# Reading an antibody interface on a DUF5615 protein

The target is a DUF5615 domain-containing protein from Alphaproteobacteria. Its site combines short helices with neighbouring loops, and the binder is an antibody Fv.

Target sequence: MTATRLRLSLVLDEGVPVSVGKAFQEAGHEVHWFNDVFTKGAPDPLVATVAQLNEWVLIALDGDMKQLAKSAGIGHRSFSKLSLIKLSCDETVAAARVRVCMSLIEHEWHNGVTNGADRCLFLEIGNSWIRSNR

Starting design: VH: EVQLVQSGAEVKKPGESLKISCKGSGYFSSTDAFGWVRQMPGKGLEWMGIIFPLVSDTRYSPSFQGQVTISADKSITTAYLQWSSLKASDTAMYYCARVPFEFGNTFAYWGQGTLVTVSS VL: DIVMTQTPLSSPVTLGQPASISCRSSQSLVDSDGDTFLSWLQQRPGQPPRLLIYKASNRASGVPDRFSGSGAGTDFTLKISRVEAEDVGVYYCMQSYNGYFTFGGGTKVEIK

Modelled complex:
Amino acid sequence: MTATRLRLSLVLDEGVPVSVGKAFQEAGHEVHWFNDVFTKGAPDPLVATVAQLNEWVLIALDGDMKQLAKSAGIGHRSFSKLSLIKLSCDETVAAARVRVCMSLIEHEWHNGVTNGADRCLFLEIGNSWIRSNR
Amino acid sequence: EVQLVQSGAEVKKPGESLKISCKGSGYFSSTDAFGWVRQMPGKGLEWMGIIFPLVSDTRYSPSFQGQVTISADKSITTAYLQWSSLKASDTAMYYCARVPFEFGNTFAYWGQGTLVTVSS
Amino acid sequence: DIVMTQTPLSSPVTLGQPASISCRSSQSLVDSDGDTFLSWLQQRPGQPPRLLIYKASNRASGVPDRFSGSGAGTDFTLKISRVEAEDVGVYYCMQSYNGYFTFGGGTKVEIK
Repeated sequence: MTATRLRLSLVLDEGVPVSVGKAFQEAGHEVHWFNDVFTKGAPDPLVATVAQLNEWVLIALDGDMKQLAKSAGIGHRSFSKLSLIKLSCDETVAAARVRVCMSLIEHEWHNGVTNGADRCLFLEIGNSWIRSNR
Repeated sequence: EVQLVQSGAEVKKPGESLKISCKGSGYFSSTDAFGWVRQMPGKGLEWMGIIFPLVSDTRYSPSFQGQVTISADKSITTAYLQWSSLKASDTAMYYCARVPFEFGNTFAYWGQGTLVTVSS
Repeated sequence: DIVMTQTPLSSPVTLGQPASISCRSSQSLVDSDGDTFLSWLQQRPGQPPRLLIYKASNRASGVPDRFSGSGAGTDFTLKISRVEAEDVGVYYCMQSYNGYFTFGGGTKVEIK
């Protein structure tokens, strides 16, 4: 009846507010901070590659990262297995939006993992909306 | 204990090609970069470029853009510096260095250097 | 491009006495997070460079506490509180702001 909730492991792209990471930590998830993994200004393909290889959900602000995940990447890497949450909301409300959407994020993650999906999460969170991207 | 071991000294003639190597041992994060630095005889240090080996992303100093090629192997443990046509002015000591994320993009670990002598 | 200017070019010092080396950048090396992208390197005679100080004031592993870095913005100082014979060499400041790198011209420390 009560299913074991699967823990997410996430990495925050450069510039994502610390409060967003804290919102995930408060919900019991593992957060990898950008500055603990990458040098300043690390190229987007490096960030995406590391996230995919570690099966981390990438939290990003930049539309270029979403495009990278959809279009099979830059150069010679495919990012079809990269789970992504793109924040398209104002940064000042990003943590609040993540908290409001947390149950949906967890549900989508659980379903993706349980069903063996190639990409478990591909979401965009706006000020008043959330969208699943393919 | 991170170590960087460079290939041995080279004596070349102008117009010849050359590829020198820098092999890392010990623990390396896949997000670290390799840098290359030139030191001409009796002179200071000059940054040549940097490579992020996991994705082969390379950045060059403007002074060296188009003058050399920086590359890395697929295992991310070895970086290379190469010239298609050496000049006498390329005579120098060449250092590789590793740039880890936790030190503010600095050259935290250095190879022993490769002396390149180009003379007719 | 960021220009790094070191002074003095040469610093002869009596054993056991302090040494002080200055470095100035043509623009601020502090980013929006408050981190300072300034390092100090030591190159002993016949040896490769060695990292001494990163982020302006943090000593690298194995660096004696007689070495200290200070400064912010554009003006930086490396101090050796009591110079020992093994401290002979050339010292370089280096900026790493935005993932591009520039070295200062170097300061030779020698025992007089």

All structures and binding changes here are computed, and none has been checked by measurement. Numbering runs sequentially along each chain, and binder residues are labelled heavy or light. Each design edits the template, the best sequence so far.

## The heavy and light binding loops

Problem: What happens on changing heavy arginine 59 to glutamine in CDR-H2?

Solution: Predicted affinity decreases. The edit removes a positive charge, but neither this design nor the template can be placed reliably on the target, so contacts offer no explanation.

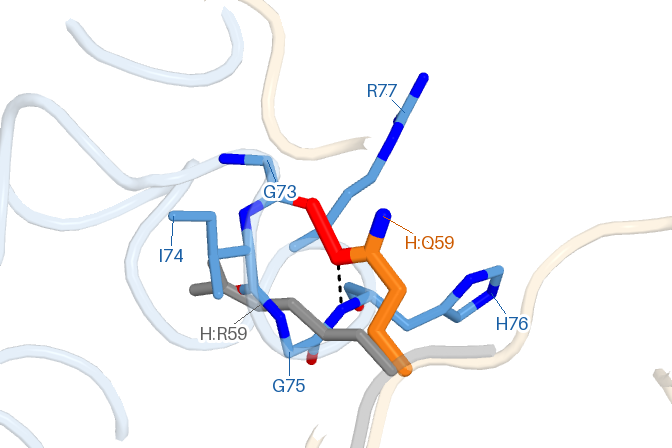
Heavy arginine 59 to glutamine, with poses overlaid, the old side chain gray, the new one orange and target Gly73 to Arg77 blue. Dashes in these pictures mark polar contacts in a single prediction; the text counts only contacts that most of the models share.

Problem: How does heavy threonine 31 to isoleucine (CDR-H1) fare with light phenylalanine 37 to glutamine (CDR-L1)?

Solution: The pair decreases predicted affinity. One position loses a hydroxyl and the other a ring, but their effects cannot be separated and the pose remains uncertain.

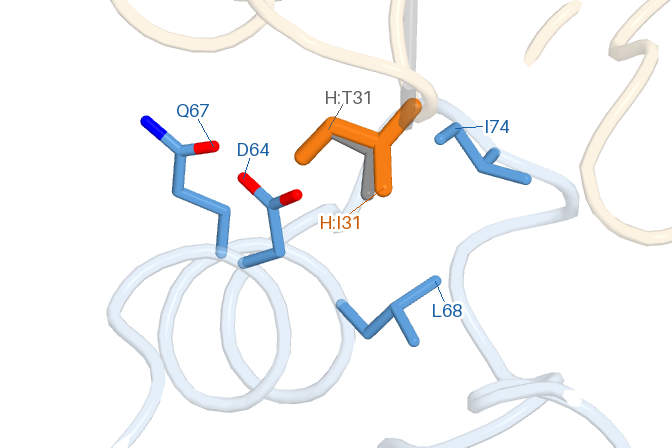
Heavy threonine 31 to isoleucine, overlaid near target Asp64, Gln67 and Leu68.

Problem: Does light asparagine 98 to aspartate help in CDR-L3?

Solution: No, predicted affinity decreases. The side chain keeps its shape and gains a negative charge, whose surroundings cannot be modelled dependably.

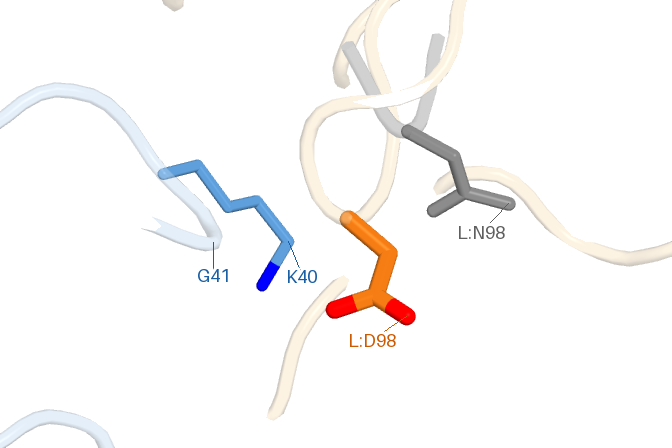
Light asparagine 98 to aspartate, with target Lys40 and Gly41.

Problem: What about heavy phenylalanine 101 to asparagine in CDR-H3?

Solution: Predicted affinity decreases here too. A small polar amide replaces a hydrophobic ring, with no trustworthy pose to show why that matters.

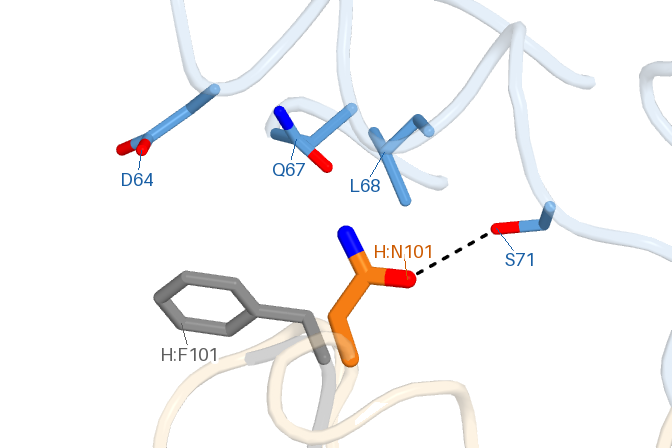
Heavy phenylalanine 101 to asparagine, overlaid near target Gln67, Leu68 and Ser71.

Problem: How does CDR-H2 take heavy arginine 59 to tyrosine?

Solution: As with glutamine, predicted affinity decreases. Both edits remove the charge, which may matter, but the placement is too uncertain to identify a partner.

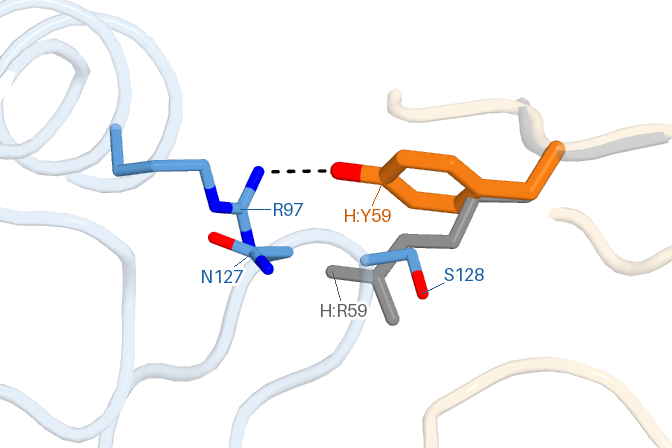
Heavy arginine 59 to tyrosine, overlaid near target Arg97, Asn127 and Ser128.

Problem: What comes of pairing heavy leucine 54 to isoleucine (CDR-H2) with heavy asparagine 105 to tyrosine (CDR-H3)?

Solution: Together they decrease predicted affinity. One moves a branch and the other adds a ring, but the unsettled pose leaves the result unexplained. The starting design is still the template.

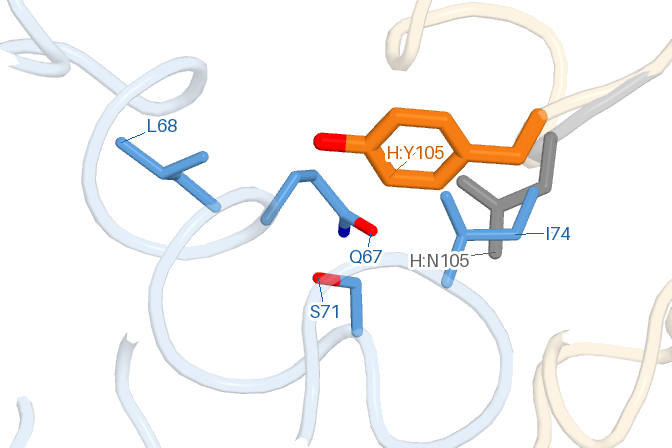
Heavy asparagine 105 to tyrosine, overlaid near target Leu68, Ser71 and Ile74.

Problem: What follows from light aspartate 33 to tyrosine in CDR-L1?

Solution: Predicted affinity increases greatly, and this design becomes the template. The pose is now well defined: light Tyr33 rests against target Val18, Trp33, Phe34 and Asn35 and hydrogen-bonds to the target's Phe34 backbone. This largely hydrophobic patch probably suits a ring with a polar tip better than a short, charged carboxylate.

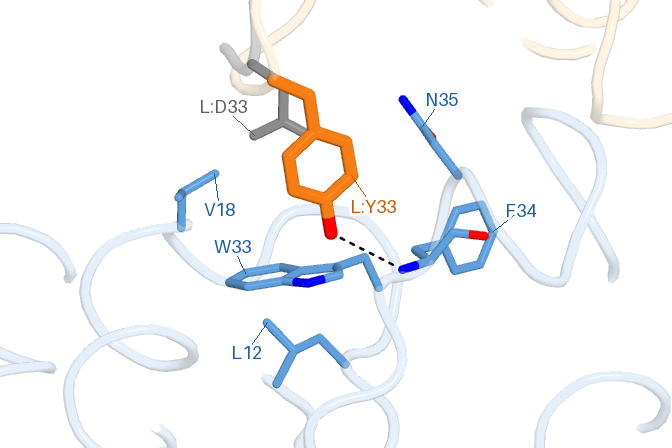
Light aspartate 33 to tyrosine, overlaid near target Val18, Trp33, Phe34 and Asn35.

## Around the target's Lys40 loop

Problem: What is the effect of heavy serine 30 to proline (CDR-H1) plus heavy phenylalanine 52 to tryptophan (CDR-H2)?

Solution: Predicted affinity increases, and both edits are carried forward. Heavy Trp52 keeps the old ring's contacts with target Ala42, Pro43 and Leu46, reaches target Gly41 and hydrogen-bonds to target Thr39, which a phenylalanine side chain cannot do. Heavy Pro30 grazes target Leu46, where serine had no consistent contact, and heavy Thr31 now meets target Val37. The tryptophan is a plausible contributor, but neither edit is tested alone.

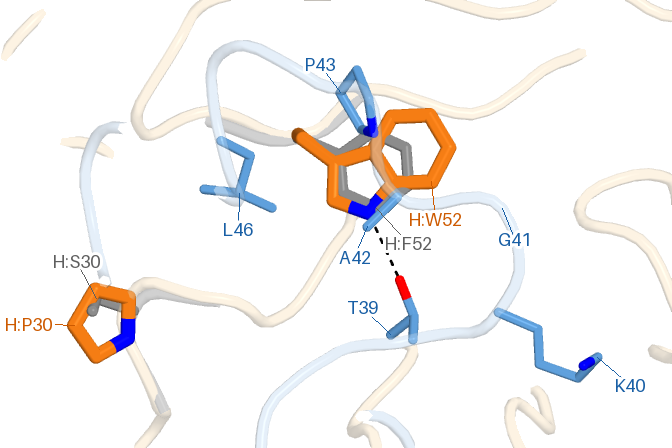
Heavy phenylalanine 52 to tryptophan and serine 30 to proline, with target Thr39 to Pro43 and Leu46.

Problem: How does heavy asparagine 105 to aspartate fare with light aspartate 35 to tyrosine (CDR-L1)?

Solution: There is a large decrease in predicted affinity. Heavy Asp105 keeps the hydrogen bond to the target's Lys40 backbone but stops packing against that residue. Light Tyr35 lies against target Asn35, and its hydrogen bond shifts from there to target Asp36. Light Asp31 loses its salt bridge to target Lys40, and light Tyr33 its backbone bond. Disruption of this polar network may explain the drop, though either edit could contribute.

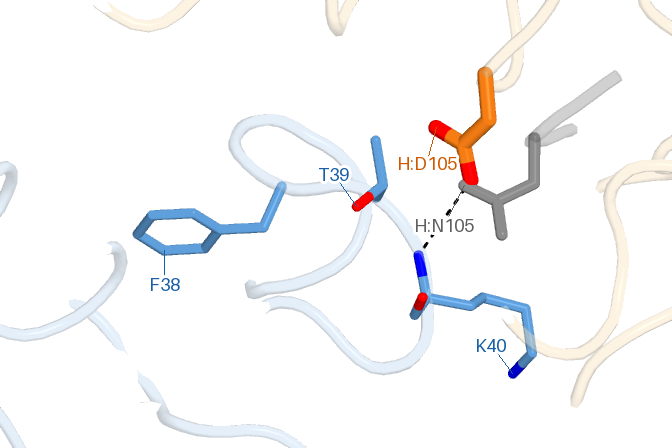
Heavy asparagine 105 to aspartate, with target Phe38, Thr39 and Lys40.

Problem: What if CDR-H3 takes both heavy phenylalanine 101 to valine and heavy asparagine 105 to glycine?

Solution: The pair increases predicted affinity and joins the template. Heavy Val101 still contacts target Asp36, Val37 and Phe38 but no longer reaches target Thr39. Heavy Gly105 only brushes that threonine and gives up the packing and backbone bond at target Lys40. These losses do not explain the gain; perhaps smaller residues let the loop settle with less strain.

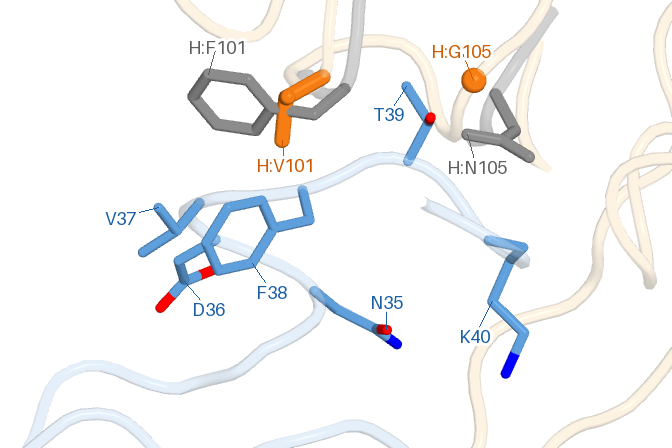
Heavy phenylalanine 101 to valine and asparagine 105 to glycine, with target Asn35 to Lys40.

Problem: How does CDR-L1 respond to light aspartate 31 to serine with light phenylalanine 37 to tryptophan?

Solution: Predicted affinity decreases sharply. Light Asp31 offers a salt bridge to target Lys40 and a hydrogen bond to target Asn35, whereas serine makes no lasting contact. Light Trp37 stays against the lysine and adds target Asn35, but light Tyr33 and Asp35 lose their hydrogen bonds. Extra packing apparently cannot replace these polar links.

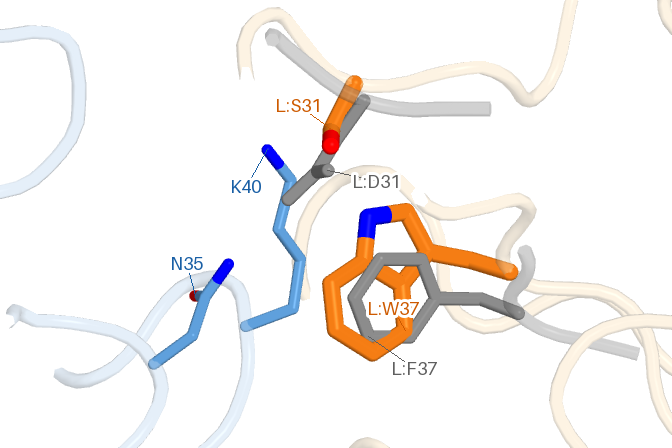
Light phenylalanine 37 to tryptophan and aspartate 31 to serine, with target Asn35 and Lys40.

## The loop and its flanking helices

Problem: What results from heavy aspartate 57 to glutamate (CDR-H2) with heavy valine 99 to isoleucine (CDR-H3)?

Solution: Predicted affinity is about unchanged, so the template stays. The longer heavy Glu57 keeps target Pro43, reaches target Pro45 and forms a salt bridge with target Arg77. Heavy Ile99, like valine, only skims target Thr39. The new bridge may barely repay the cost of pulling water away from its charges.

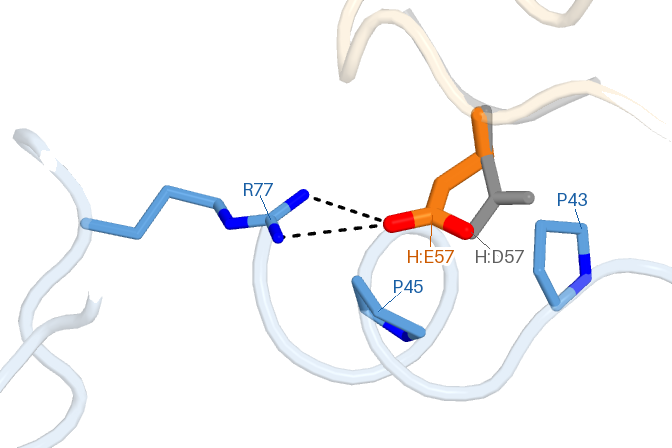
Heavy aspartate 57 to glutamate, with target Pro43, Pro45 and Arg77.

Problem: What happens with heavy valine 101 to arginine plus light tyrosine 33 to aspartate?

Solution: A steep decrease in predicted affinity follows. Heavy Arg101 retains target Val37 and Phe38 and bonds to the target's Asp36 backbone. Light Asp33 hardly reaches target Val18 and Asn35, losing target Trp33 and the backbone bond, and light Asp35 loses its hydrogen bond too. Given the tyrosine's earlier effect alone, its removal is the likely cause, leaving the arginine's effect unknown.

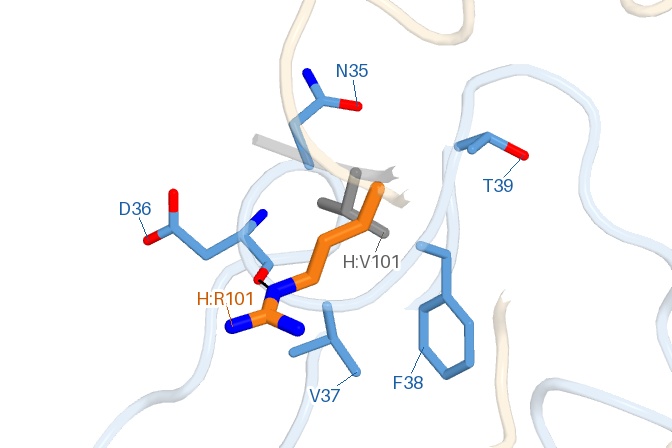
Heavy valine 101 to arginine, with target Asn35 to Thr39.

Problem: Does heavy proline 100 to aspartate (CDR-H3) help alongside light glycine 99 to glutamate (CDR-L3)?

Solution: Predicted affinity holds roughly level, and neither edit is kept. Heavy position 100 grazes target Thr39 either way, while light Glu99 turns a faint contact with target Gly41 into packing. Heavy Trp52 and Arg59 lose their hydrogen bonds to the target loop, possibly offsetting the packing gained here and nearby.

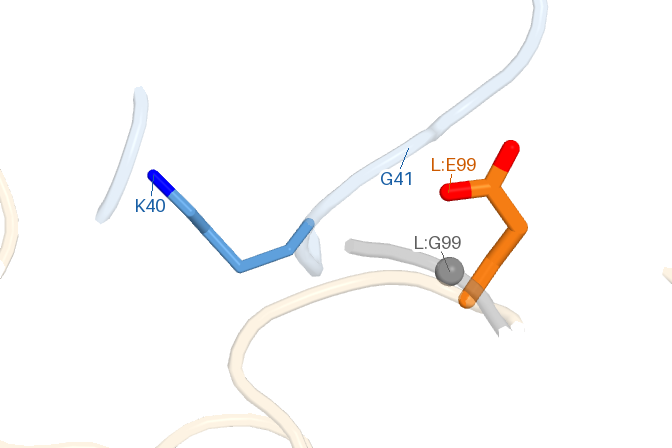
Light glycine 99 to glutamate, with target Lys40 and Gly41.

Problem: What does light aspartate 35 to asparagine do?

Solution: It decreases predicted affinity. Despite its similar shape, the neutral amide loses the hydrogen bond to target Asn35. The salt bridge of light Asp31 and the backbone bond of light Tyr33 also disappear, as in the design with tyrosine here. This suggests that the carboxylate helps position CDR-L1.

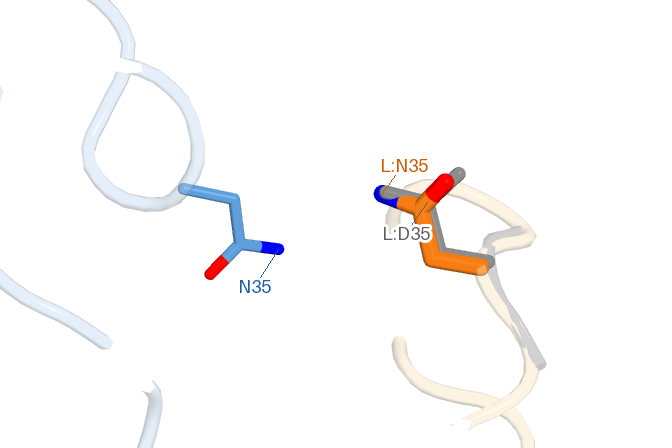
Light aspartate 35 to asparagine, with target Asn35.

Problem: How does heavy valine 101 to leucine fare?

Solution: Predicted affinity barely moves, and valine stays. Leucine keeps target Val37 and Phe38 and trades target Asp36 for Thr39. Heavy Thr31 and Val55 gain contacts, while heavy Thr31 and Trp52 lose hydrogen bonds. Either aliphatic side chain seems to fit.

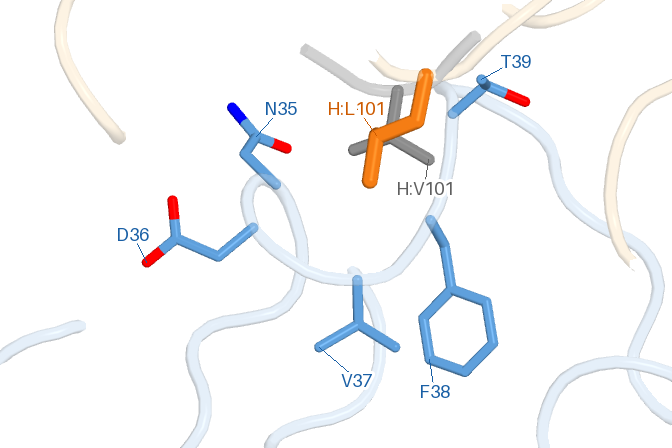
Heavy valine 101 to leucine, with target Asn35 to Thr39.

## The whole interface

The best design carries light Tyr33 with heavy Pro30, Trp52, Val101 and Gly105. Its predicted affinity is far above the starting design's, and its interface is modelled with confidence.

Final design: VH: EVQLVQSGAEVKKPGESLKISCKGSGYFSPTDAFGWVRQMPGKGLEWMGIIWPLVSDTRYSPSFQGQVTISADKSITTAYLQWSSLKASDTAMYYCARVPVEFGGTFAYWGQGTLVTVSS VL: DIVMTQTPLSSPVTLGQPASISCRSSQSLVDSYGDTFLSWLQQRPGQPPRLLIYKASNRASGVPDRFSGSGAGTDFTLKISRVEAEDVGVYYCMQSYNGYFTFGGGTKVEIK

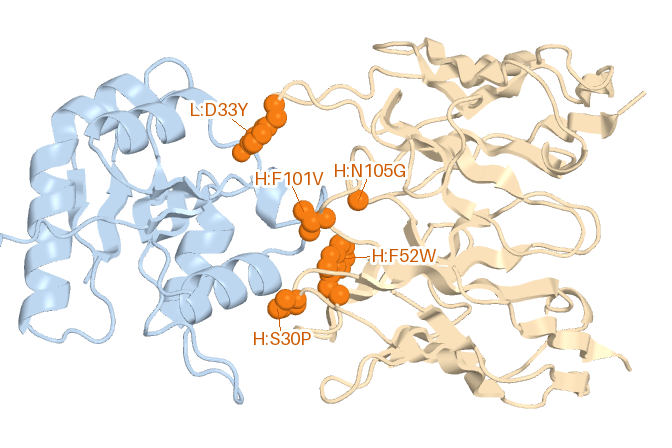
The final complex, with the target pale blue, the binder pale orange and side chains that differ from the start as orange spheres.

On the light chain, the predictions favor a hydrogen-bonding aromatic at position 33, covering target Val18 and Trp33 and reaching the target's Phe34 backbone. They favor aspartates at light 31 and 35 to hold target Asn35, with light Asp31 and Phe37 also engaging target Lys40.

On the heavy chain, they favor tryptophan at 52 against the target loop, a modest aliphatic residue at 101 against target Val37 and Phe38, and glycine at 105, although these gains come from paired edits. Heavy Leu54 and Val55 cover target Leu46, while heavy Thr31 and Arg59 bond to the target backbone.

The predictions argue against putting aspartate at light 33 or trading the CDR-L1 carboxylates for neutral residues. Added bulk and extra contacts do not by themselves promise higher predicted affinity.